Fitting a nanobody to a methionine-rich surface

A site rich in methionine, phenylalanine and leucine poses a chemical problem: these side chains offer little hydrogen bonding to orient a partner, and methionine is flexible enough to present many shapes. The target here, a limonene-1,2-epoxide hydrolase domain-containing protein from Actinomycetota, carried such a site across two helical stretches and nearby loops. The binder was a 119-residue nanobody. Nothing was tested at the bench; all structures and effects on binding were predicted by a model.

Target sequence: MSSPVDVVRHFCALMEQRDAEALRPLLAEGAVYQNVGMPAFTGPDAIVENMAAQFAMFPDAYAFEIVNLASDGSVVLTERLDYIQAPDGSKPAIPVMGTFVVDDEGRITRWTDYFDLNLIMKLMQGEDISALVPATA

Starting nanobody: QLQLVESGGGLVQPGGSLRLSCEASGFTLSGSILYWYRQAPGKQRELVAFIMFVYFTVYADSVKGRFTISRDNAKNTVYLQMNSLRPEDTAIYYCAKANPGSPKLELYWGKGTPVTVSS

Predicted starting complex, target first:
Amino acid sequence: MSSPVDVVRHFCALMEQRDAEALRPLLAEGAVYQNVGMPAFTGPDAIVENMAAQFAMFPDAYAFEIVNLASDGSVVLTERLDYIQAPDGSKPAIPVMGTFVVDDEGRITRWTDYFDLNLIMKLMQGEDISALVPATA
Amino acid sequence: QLQLVESGGGLVQPGGSLRLSCEASGFTLSGSILYWYRQAPGKQRELVAFIMFVYFTVYADSVKGRFTISRDNAKNTVYLQMNSLRPEDTAIYYCAKANPGSPKLELYWGKGTPVTVSS
């Protein structure tokens, strides 16, 4: 039986493969994925379709690096650096706080990400955001 | 030949609504990051909103809650729905695109469509 922490570590590690179908077995039938401030995606089909579109947009760099993690029962809290390819061709890290709920069958039922949309706007306009993001140890 | 053609601008009263369209030719929208910019008289061109992927949208603070960017891939068109318009929204609105993964960001600009918000 994989612990909720093990499930979430595995889910995040799969992002580097950029294979959206590889995520499907880790998603509960009623799973909800939401970037706060945007509409939610409900169910594995909607989530996988959205992730496939993200992977296609960023074919050279897409990864979730877990910096810190804590859990309380079925709830897993992550501090991540998410890497994407910026419009200028660089591969910056974007800080994200992500929360997960994992059911007794080892499947994610809720995935909620929090990040600063102003950083995304600056990045997509070609600004250097390195001074505005936490340093890694 | 790549082209972006904006339409839907015009004169509208404060509190009114307009829907801008930007039709693309020579490329498909699904693989592009799409932007709306605007330039008011005497000011620099500024970002209004952009959209990428399925629903990843970002808005300038001045338009959040009033403007919505969207796209229709079947029509190869991106939209800007502008509600609760204010005189400060008066500007020429430009559609622009970039392809992700280019060695350097290069924006392809439309010709612009004027919007005037006035009594």
């Amino acid at each position: 039986m994989s612990s909720p922490v093990d499930v979430v570590r595995h889910f995040c590690a799969l992002m580097e493969q950029r294979d959206a179908e590889a995520l499907r077995p880790l998603l509960a039938e009623g799973a909800v994925y939401q970037n706060v401030g945007m509409p939610a995606f409900t169910g594995p089909d909607a989530i996988v379709e959205n992730m496939a579109a993200q992977f296609a947009m960023f074919p050279d760099a897409y990864a979730f690096e877990i910096v810190n993690l804590a859990s309380d029962g079925s709830v897993v809290l992550t501090e991540r650096l998410d890497y994407i390819q910026a419009p200028d061709g660089s591969k910056p890290a974007i800080p994200v706080m992500g929360t997960f709920v994992v059911d007794d069958e080892g499947r994610i039922t809720r995935w909620t990400d929090y990040f600063d949309l102003n950083l995304i706007m600056k990045l997509m306009q070609g600004e250097d955001i390195s001074a505005l993001v936490p340093a890694t140890a | 030949q790549l082209q972006l053609v904006e339409s839907g601008g015009g004169l509208v009263q404060p509190g009114g609504s307009l829907r801008l369209s930007c039709e693309a030719s020579g490329f498909t929208l699904s693989g592009s990051i799409l932007y709306w910019y605007r330039q008011a008289p005497g000011k620099q061109r500024e970002l209004v909103a952009f959209i990428m992927f399925v629903y990843f949208t970002v808005y300038a603070d001045s338009v959040k809650g009033r403007f919505t960017i969207s796209r229709d891939n079947a029509k190869n068109t991106v939209y800007l729905q502008m509600n609760s318009l204010r005189p400060e929204d008066t500007a020429i609105y430009y559609c622009a695109k970039a392809n992700p993964g280019s060695p350097k960001l290069e924006l392809y600009w439309g010709k612009g469509t004027p919007v005037t918000v006035s009594s």

Numbering runs sequentially along each chain, not by an antibody scheme, and residues belong to the binder unless labelled as the target's. Each mutant was made from, and compared with, the template, meaning the best design up to that point.

1. The first swap, I33N, replaced a CDR1 isoleucine that rested against M57 on a target helix. Introduced into the template, it produced a large loss in predicted binding. The mutant could not be placed reliably on the target, so its contacts were unknown. A polar amide was probably a poor partner for the greasy methionine.

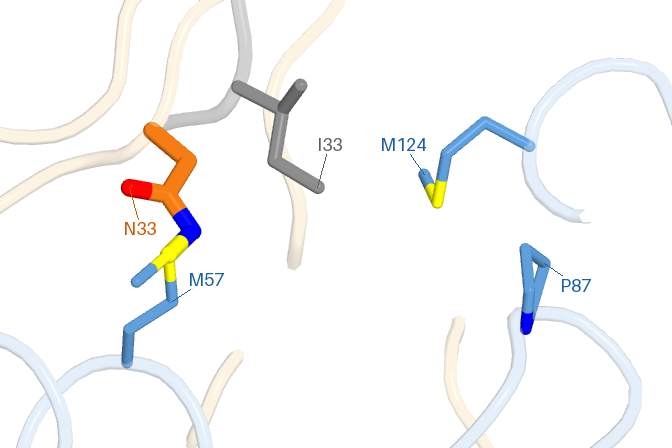
I33N near target M57, P87 and M124, with the old side chain in gray, the new one in orange and target residues in blue. These views use one predicted model apiece and draw its polar contacts as dashes; some don't hold up in repeat predictions, and the text doesn't count them.

2. F50V altered a CDR2 ring that lay across target I120, M121 and M124 on the other helical stretch. This mutant's predicted engagement with the target faded sharply. No trustworthy pose emerged, but valine was presumably too short to span that patch.

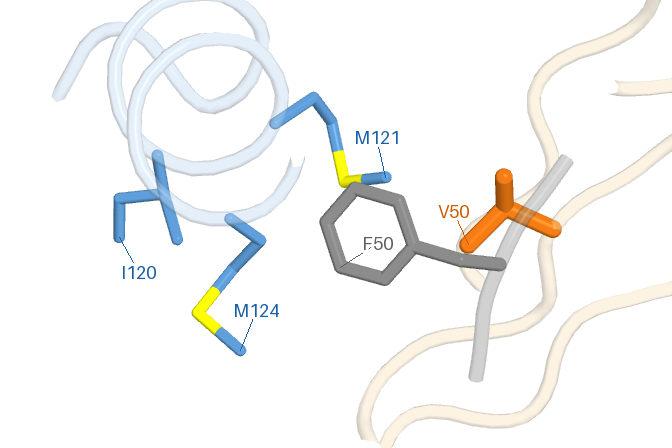
F50V beside target I120, M121 and M124.

3. F53N changed another CDR2 phenylalanine, which touched target A53, Q54, M57 and F58 at the end of a helix. The sequence containing it was predicted to bind more loosely. Its position on the target was uncertain. The small amide likely could not replace the ring's broad nonpolar face.

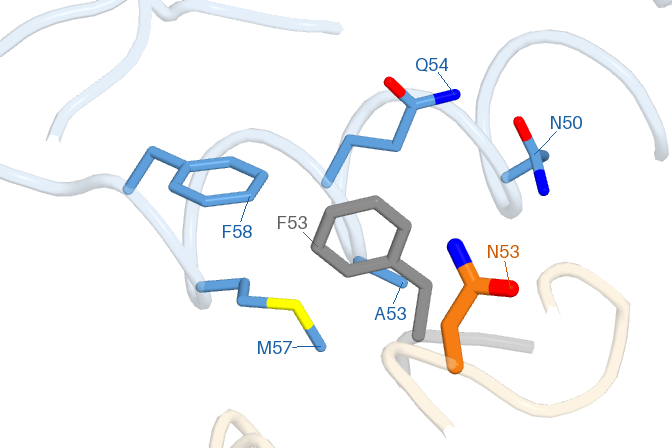
F53N with target A53, Q54, M57 and F58.

4. F50L put leucine in place of the ring covering target I120, M121 and M124. In terms of predicted binding, it was a long step backward from the template. The model found no convincing arrangement for the pair. Together with valine, leucine suggested that hydrophobicity alone was insufficient here, and that the ring's size or flatness mattered.

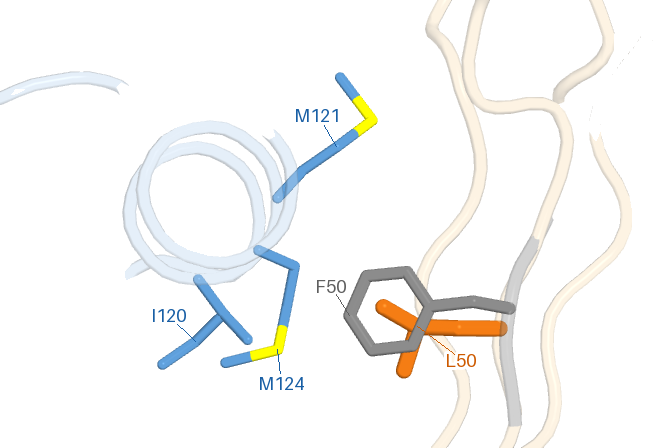
F50L beside target I120, M121 and M124.

5. F56L exchanged the CDR2 ring that sat among target M38, F115 and I120. In the template, this swap produced a loss in computed binding. No dependable contacts could be read. Leucine may have lacked the reach to bridge these residues, or the aromatic face that suits a neighbouring phenylalanine and methionine.

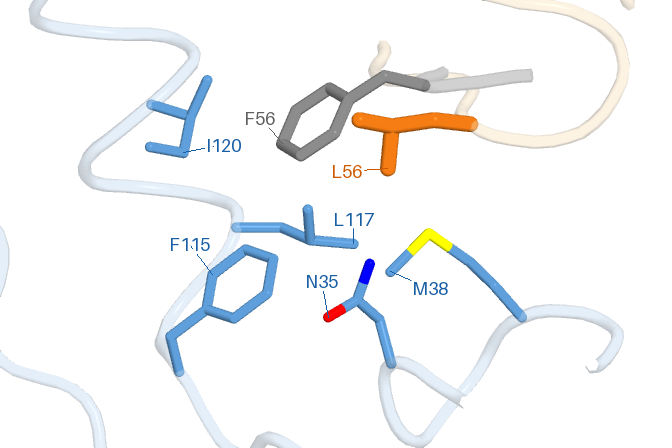
F56L among target M38, F115, L117 and I120.

6. I33L replaced the isoleucine on target M57 with its isomer. The mutant's modelled engagement fell steeply, and it had no well-defined pose. Since both asparagine and the equally greasy leucine fared badly, the position probably depended on the shape of isoleucine, which branches next to the backbone.

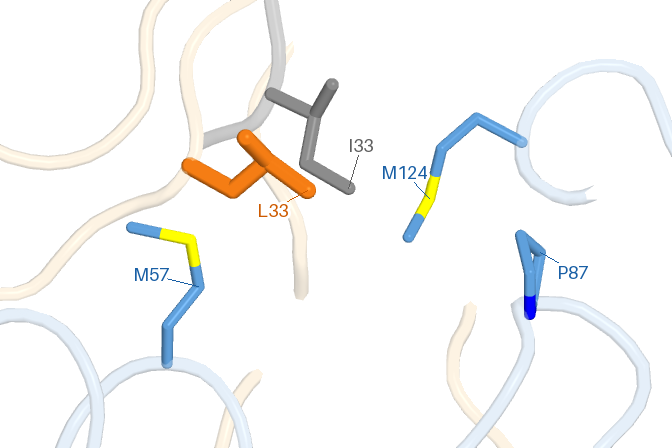
I33L near target M57, P87 and M124.

7. F53I substituted a branched aliphatic chain for the ring against target A53, Q54, M57 and F58. This sequence was predicted to bind far more loosely. The complex was too uncertain to inspect. Isoleucine cost more than polar asparagine had, perhaps because branching near the backbone disturbed the loop in addition to the loss of the ring.

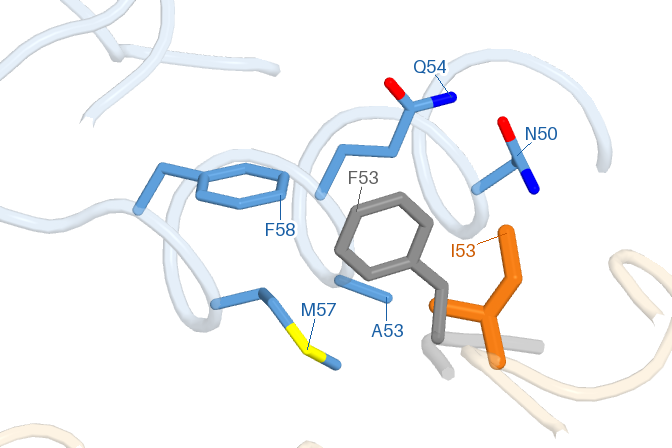
F53I with target A53, Q54, M57 and F58.

8. F53Q offered glutamine to the same patch, target A53, Q54, M57 and F58. For predicted binding, it was a step back from the template, again without a reliable pose. Neither amide nor isoleucine had matched phenylalanine, which pointed to a preference for the ring.

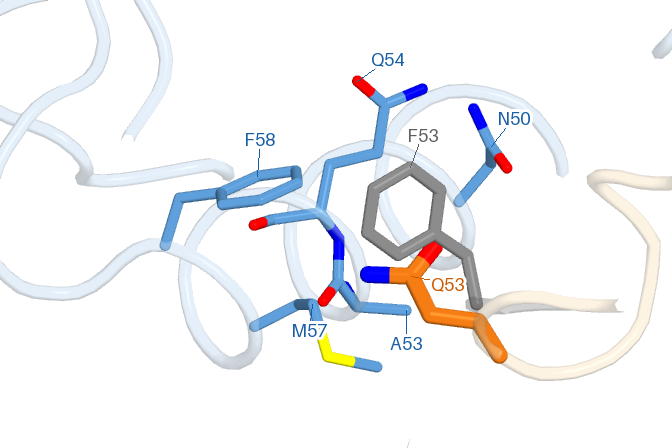
F53Q, laid onto the earlier design's pose, with target A53, Q54, M57 and F58.

9. K104P changed a CDR3 lysine that only grazed target loop residues P87 and D88. Introduced into the template, it produced a gain in predicted binding and was carried forward. The proline settled against target M124 and Q125. A nonpolar side chain probably suited this methionine-bearing edge better than a charged one, and proline may also have stiffened the loop.

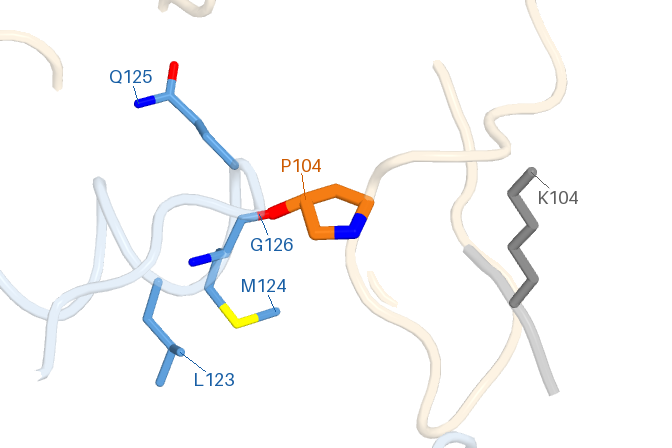
K104P, with the old binder laid onto the new pose, near target L123, M124 and Q125.

10. F56Y added a hydroxyl to the ring that, in the new template, contacted target M38, F115, L117 and I120. The mutant's predicted engagement weakened greatly. No credible pose was available, but burying a hydroxyl among nonpolar groups is usually costly. With F56L, this implied a need for a side chain both aromatic and nonpolar at its tip.

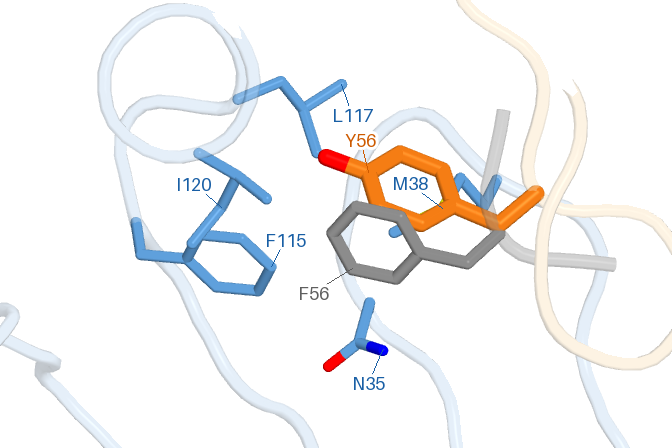
F56Y among target M38, F115, L117 and I120.

11. Y55F removed the hydroxyl from a CDR2 tyrosine that leaned on target F41, in a loop. The resulting sequence was expected to bind much more loosely, and its placement was unresolved. The contacts did not explain this, since the tyrosine had shown no hydrogen bond to the target.

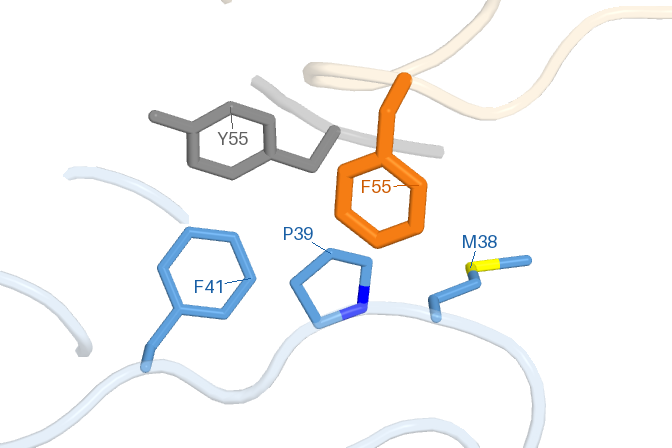
Y55F near target M38, P39 and F41.

12. V54K replaced a CDR2 valine that touched target F41 and N50. In terms of predicted binding, it was an improvement, and it joined K104P in the template. The lysine kept the contact with target F41 but not with N50, and no salt bridge appeared. Its flexible hydrocarbon stem may have fitted the loop more comfortably than valine's close-set branch.

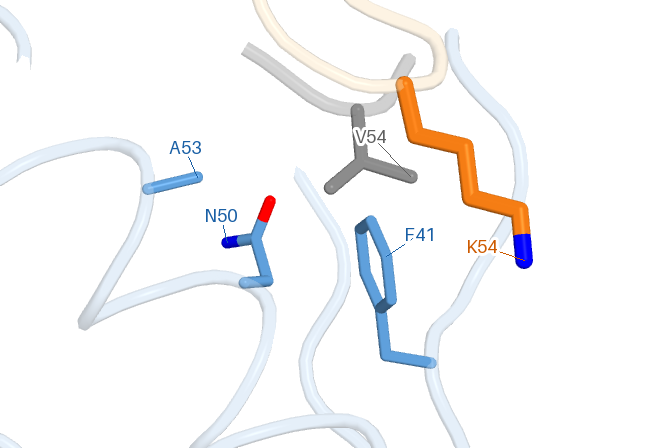
V54K with target F41, N50 and A53.

13. K54L exchanged that lysine, lying against target F41, for leucine. The swap produced no net change in predicted binding, so lysine stayed. Leucine made no lasting contact with the target, and a hydrogen bond from binder K64 to target N118 disappeared. The tie suggested that the earlier gain owed more to removing valine than to adding charge.

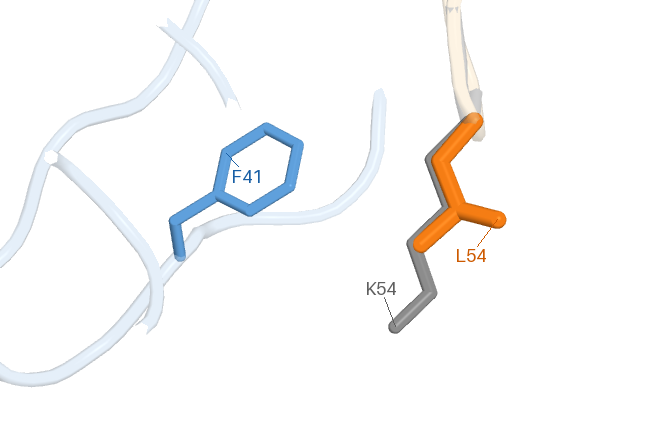
K54L beside target F41.

14. Y55G stripped away the side chain that now lay on target P39 and F41. This mutant's computed engagement dropped heavily, leaving no dependable pose. Glycine probably sacrificed packing and loosened the loop, although the result for Y55F indicated that a ring alone was not enough.

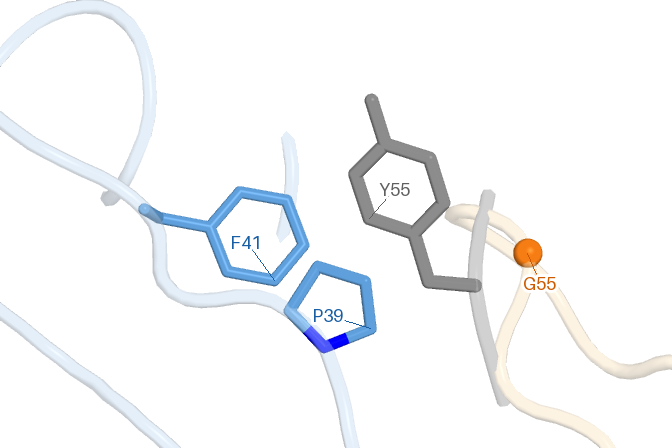
Y55G, laid onto the earlier design's pose, with target P39 and F41.

15. Y59N shrank a CDR2 tyrosine that merely brushed target M121. The sequence containing it was predicted to bind about as tightly as the template, and it was not adopted. Asparagine brushed the same methionine, so the ring had apparently added little.

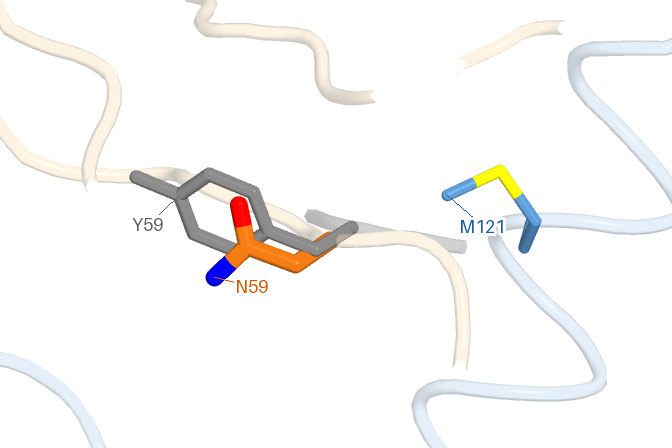
Y59N near target M121.

16. P104L replaced the CDR3 proline, which in the current template only skimmed target P87. In modelled binding, it was an advance over the template and was retained. Leucine pressed against target M124. Across lysine, proline and leucine, the likeliest reading was that this position rewarded a nonpolar side chain able to reach that methionine, with no need for proline's rigidity.

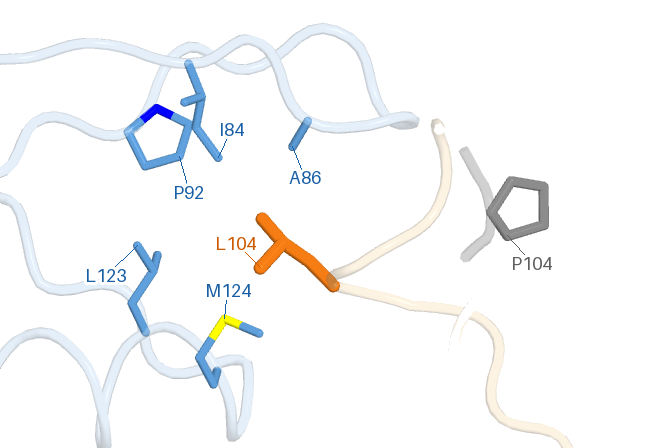
P104L, with the old binder laid onto the new pose, near target A86, L123 and M124.

17. E106S altered a CDR3 glutamate that had no consistent contact with the target. Placed in the template, it left predicted binding essentially unchanged and was set aside. Serine found no steady partner either, suggesting that the charge mattered little to the interface.

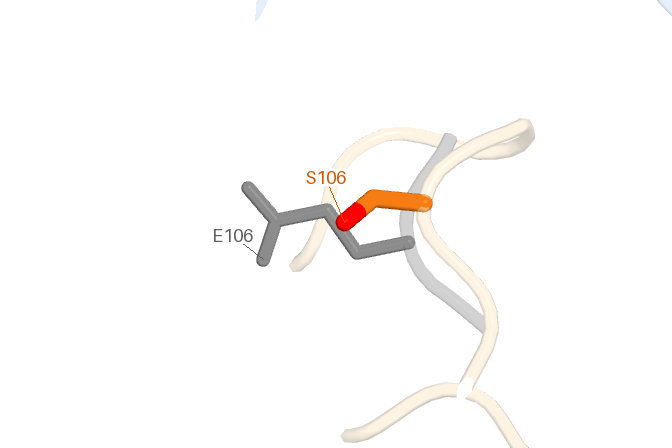
E106S, with no target residue close enough to be drawn.

18. T57A trimmed a CDR2 threonine in glancing contact with target M38. The mutant's predicted engagement remained steady, and threonine was kept. Alanine made the same faint contact, consistent with a side chain at the margin of the site.

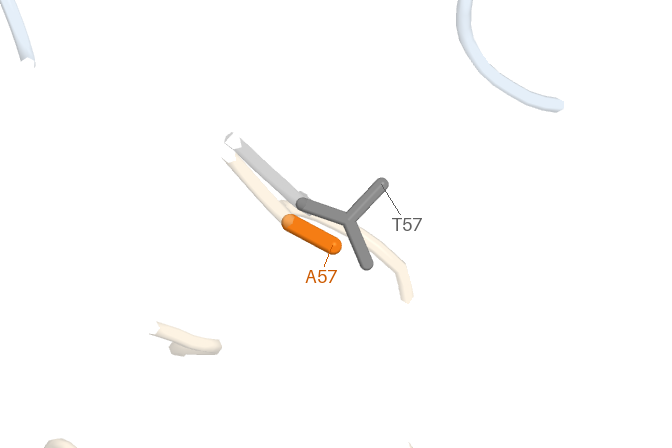
T57A, with no target residue near enough to be shown.

The best design overall carried V54K and K104L, the latter reached by way of proline. It was predicted to bind far better than the start, although its modelled interface was only moderately confident.

Final sequence: QLQLVESGGGLVQPGGSLRLSCEASGFTLSGSILYWYRQAPGKQRELVAFIMFKYFTVYADSVKGRFTISRDNAKNTVYLQMNSLRPEDTAIYYCAKANPGSPLLELYWGKGTPVTVSS

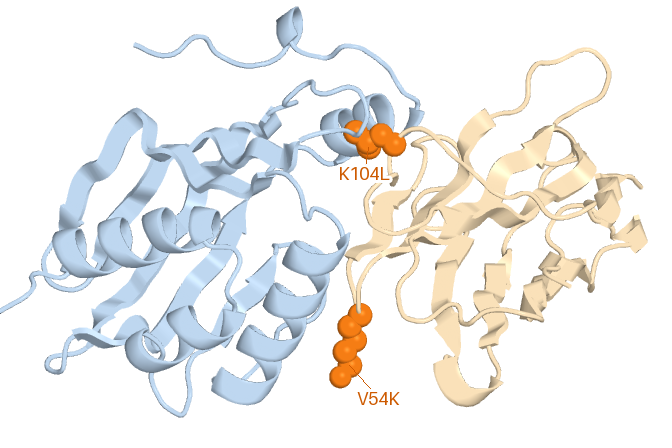
The final complex, with the target in pale blue, the binder in pale orange and side chains that differ from the start as orange spheres.

The predictions favored a closely fitted, largely aromatic interface: F50 across target I120, M121 and M124, F53 against target A53, Q54 and M57, and F56 among target M38, F115 and I120. They also favored isoleucine at 33 against target M57, and a complete tyrosine at 55 on target P39 and F41. Around this core, they preferred leucine at 104, reaching target M124, and lysine or leucine over valine at 54. Positions 57, 59 and 106 tolerated the smaller residues tried. The swaps to avoid were those that made the core smaller, more polar or differently shaped, even by moving one methyl group or by adding or removing one hydroxyl.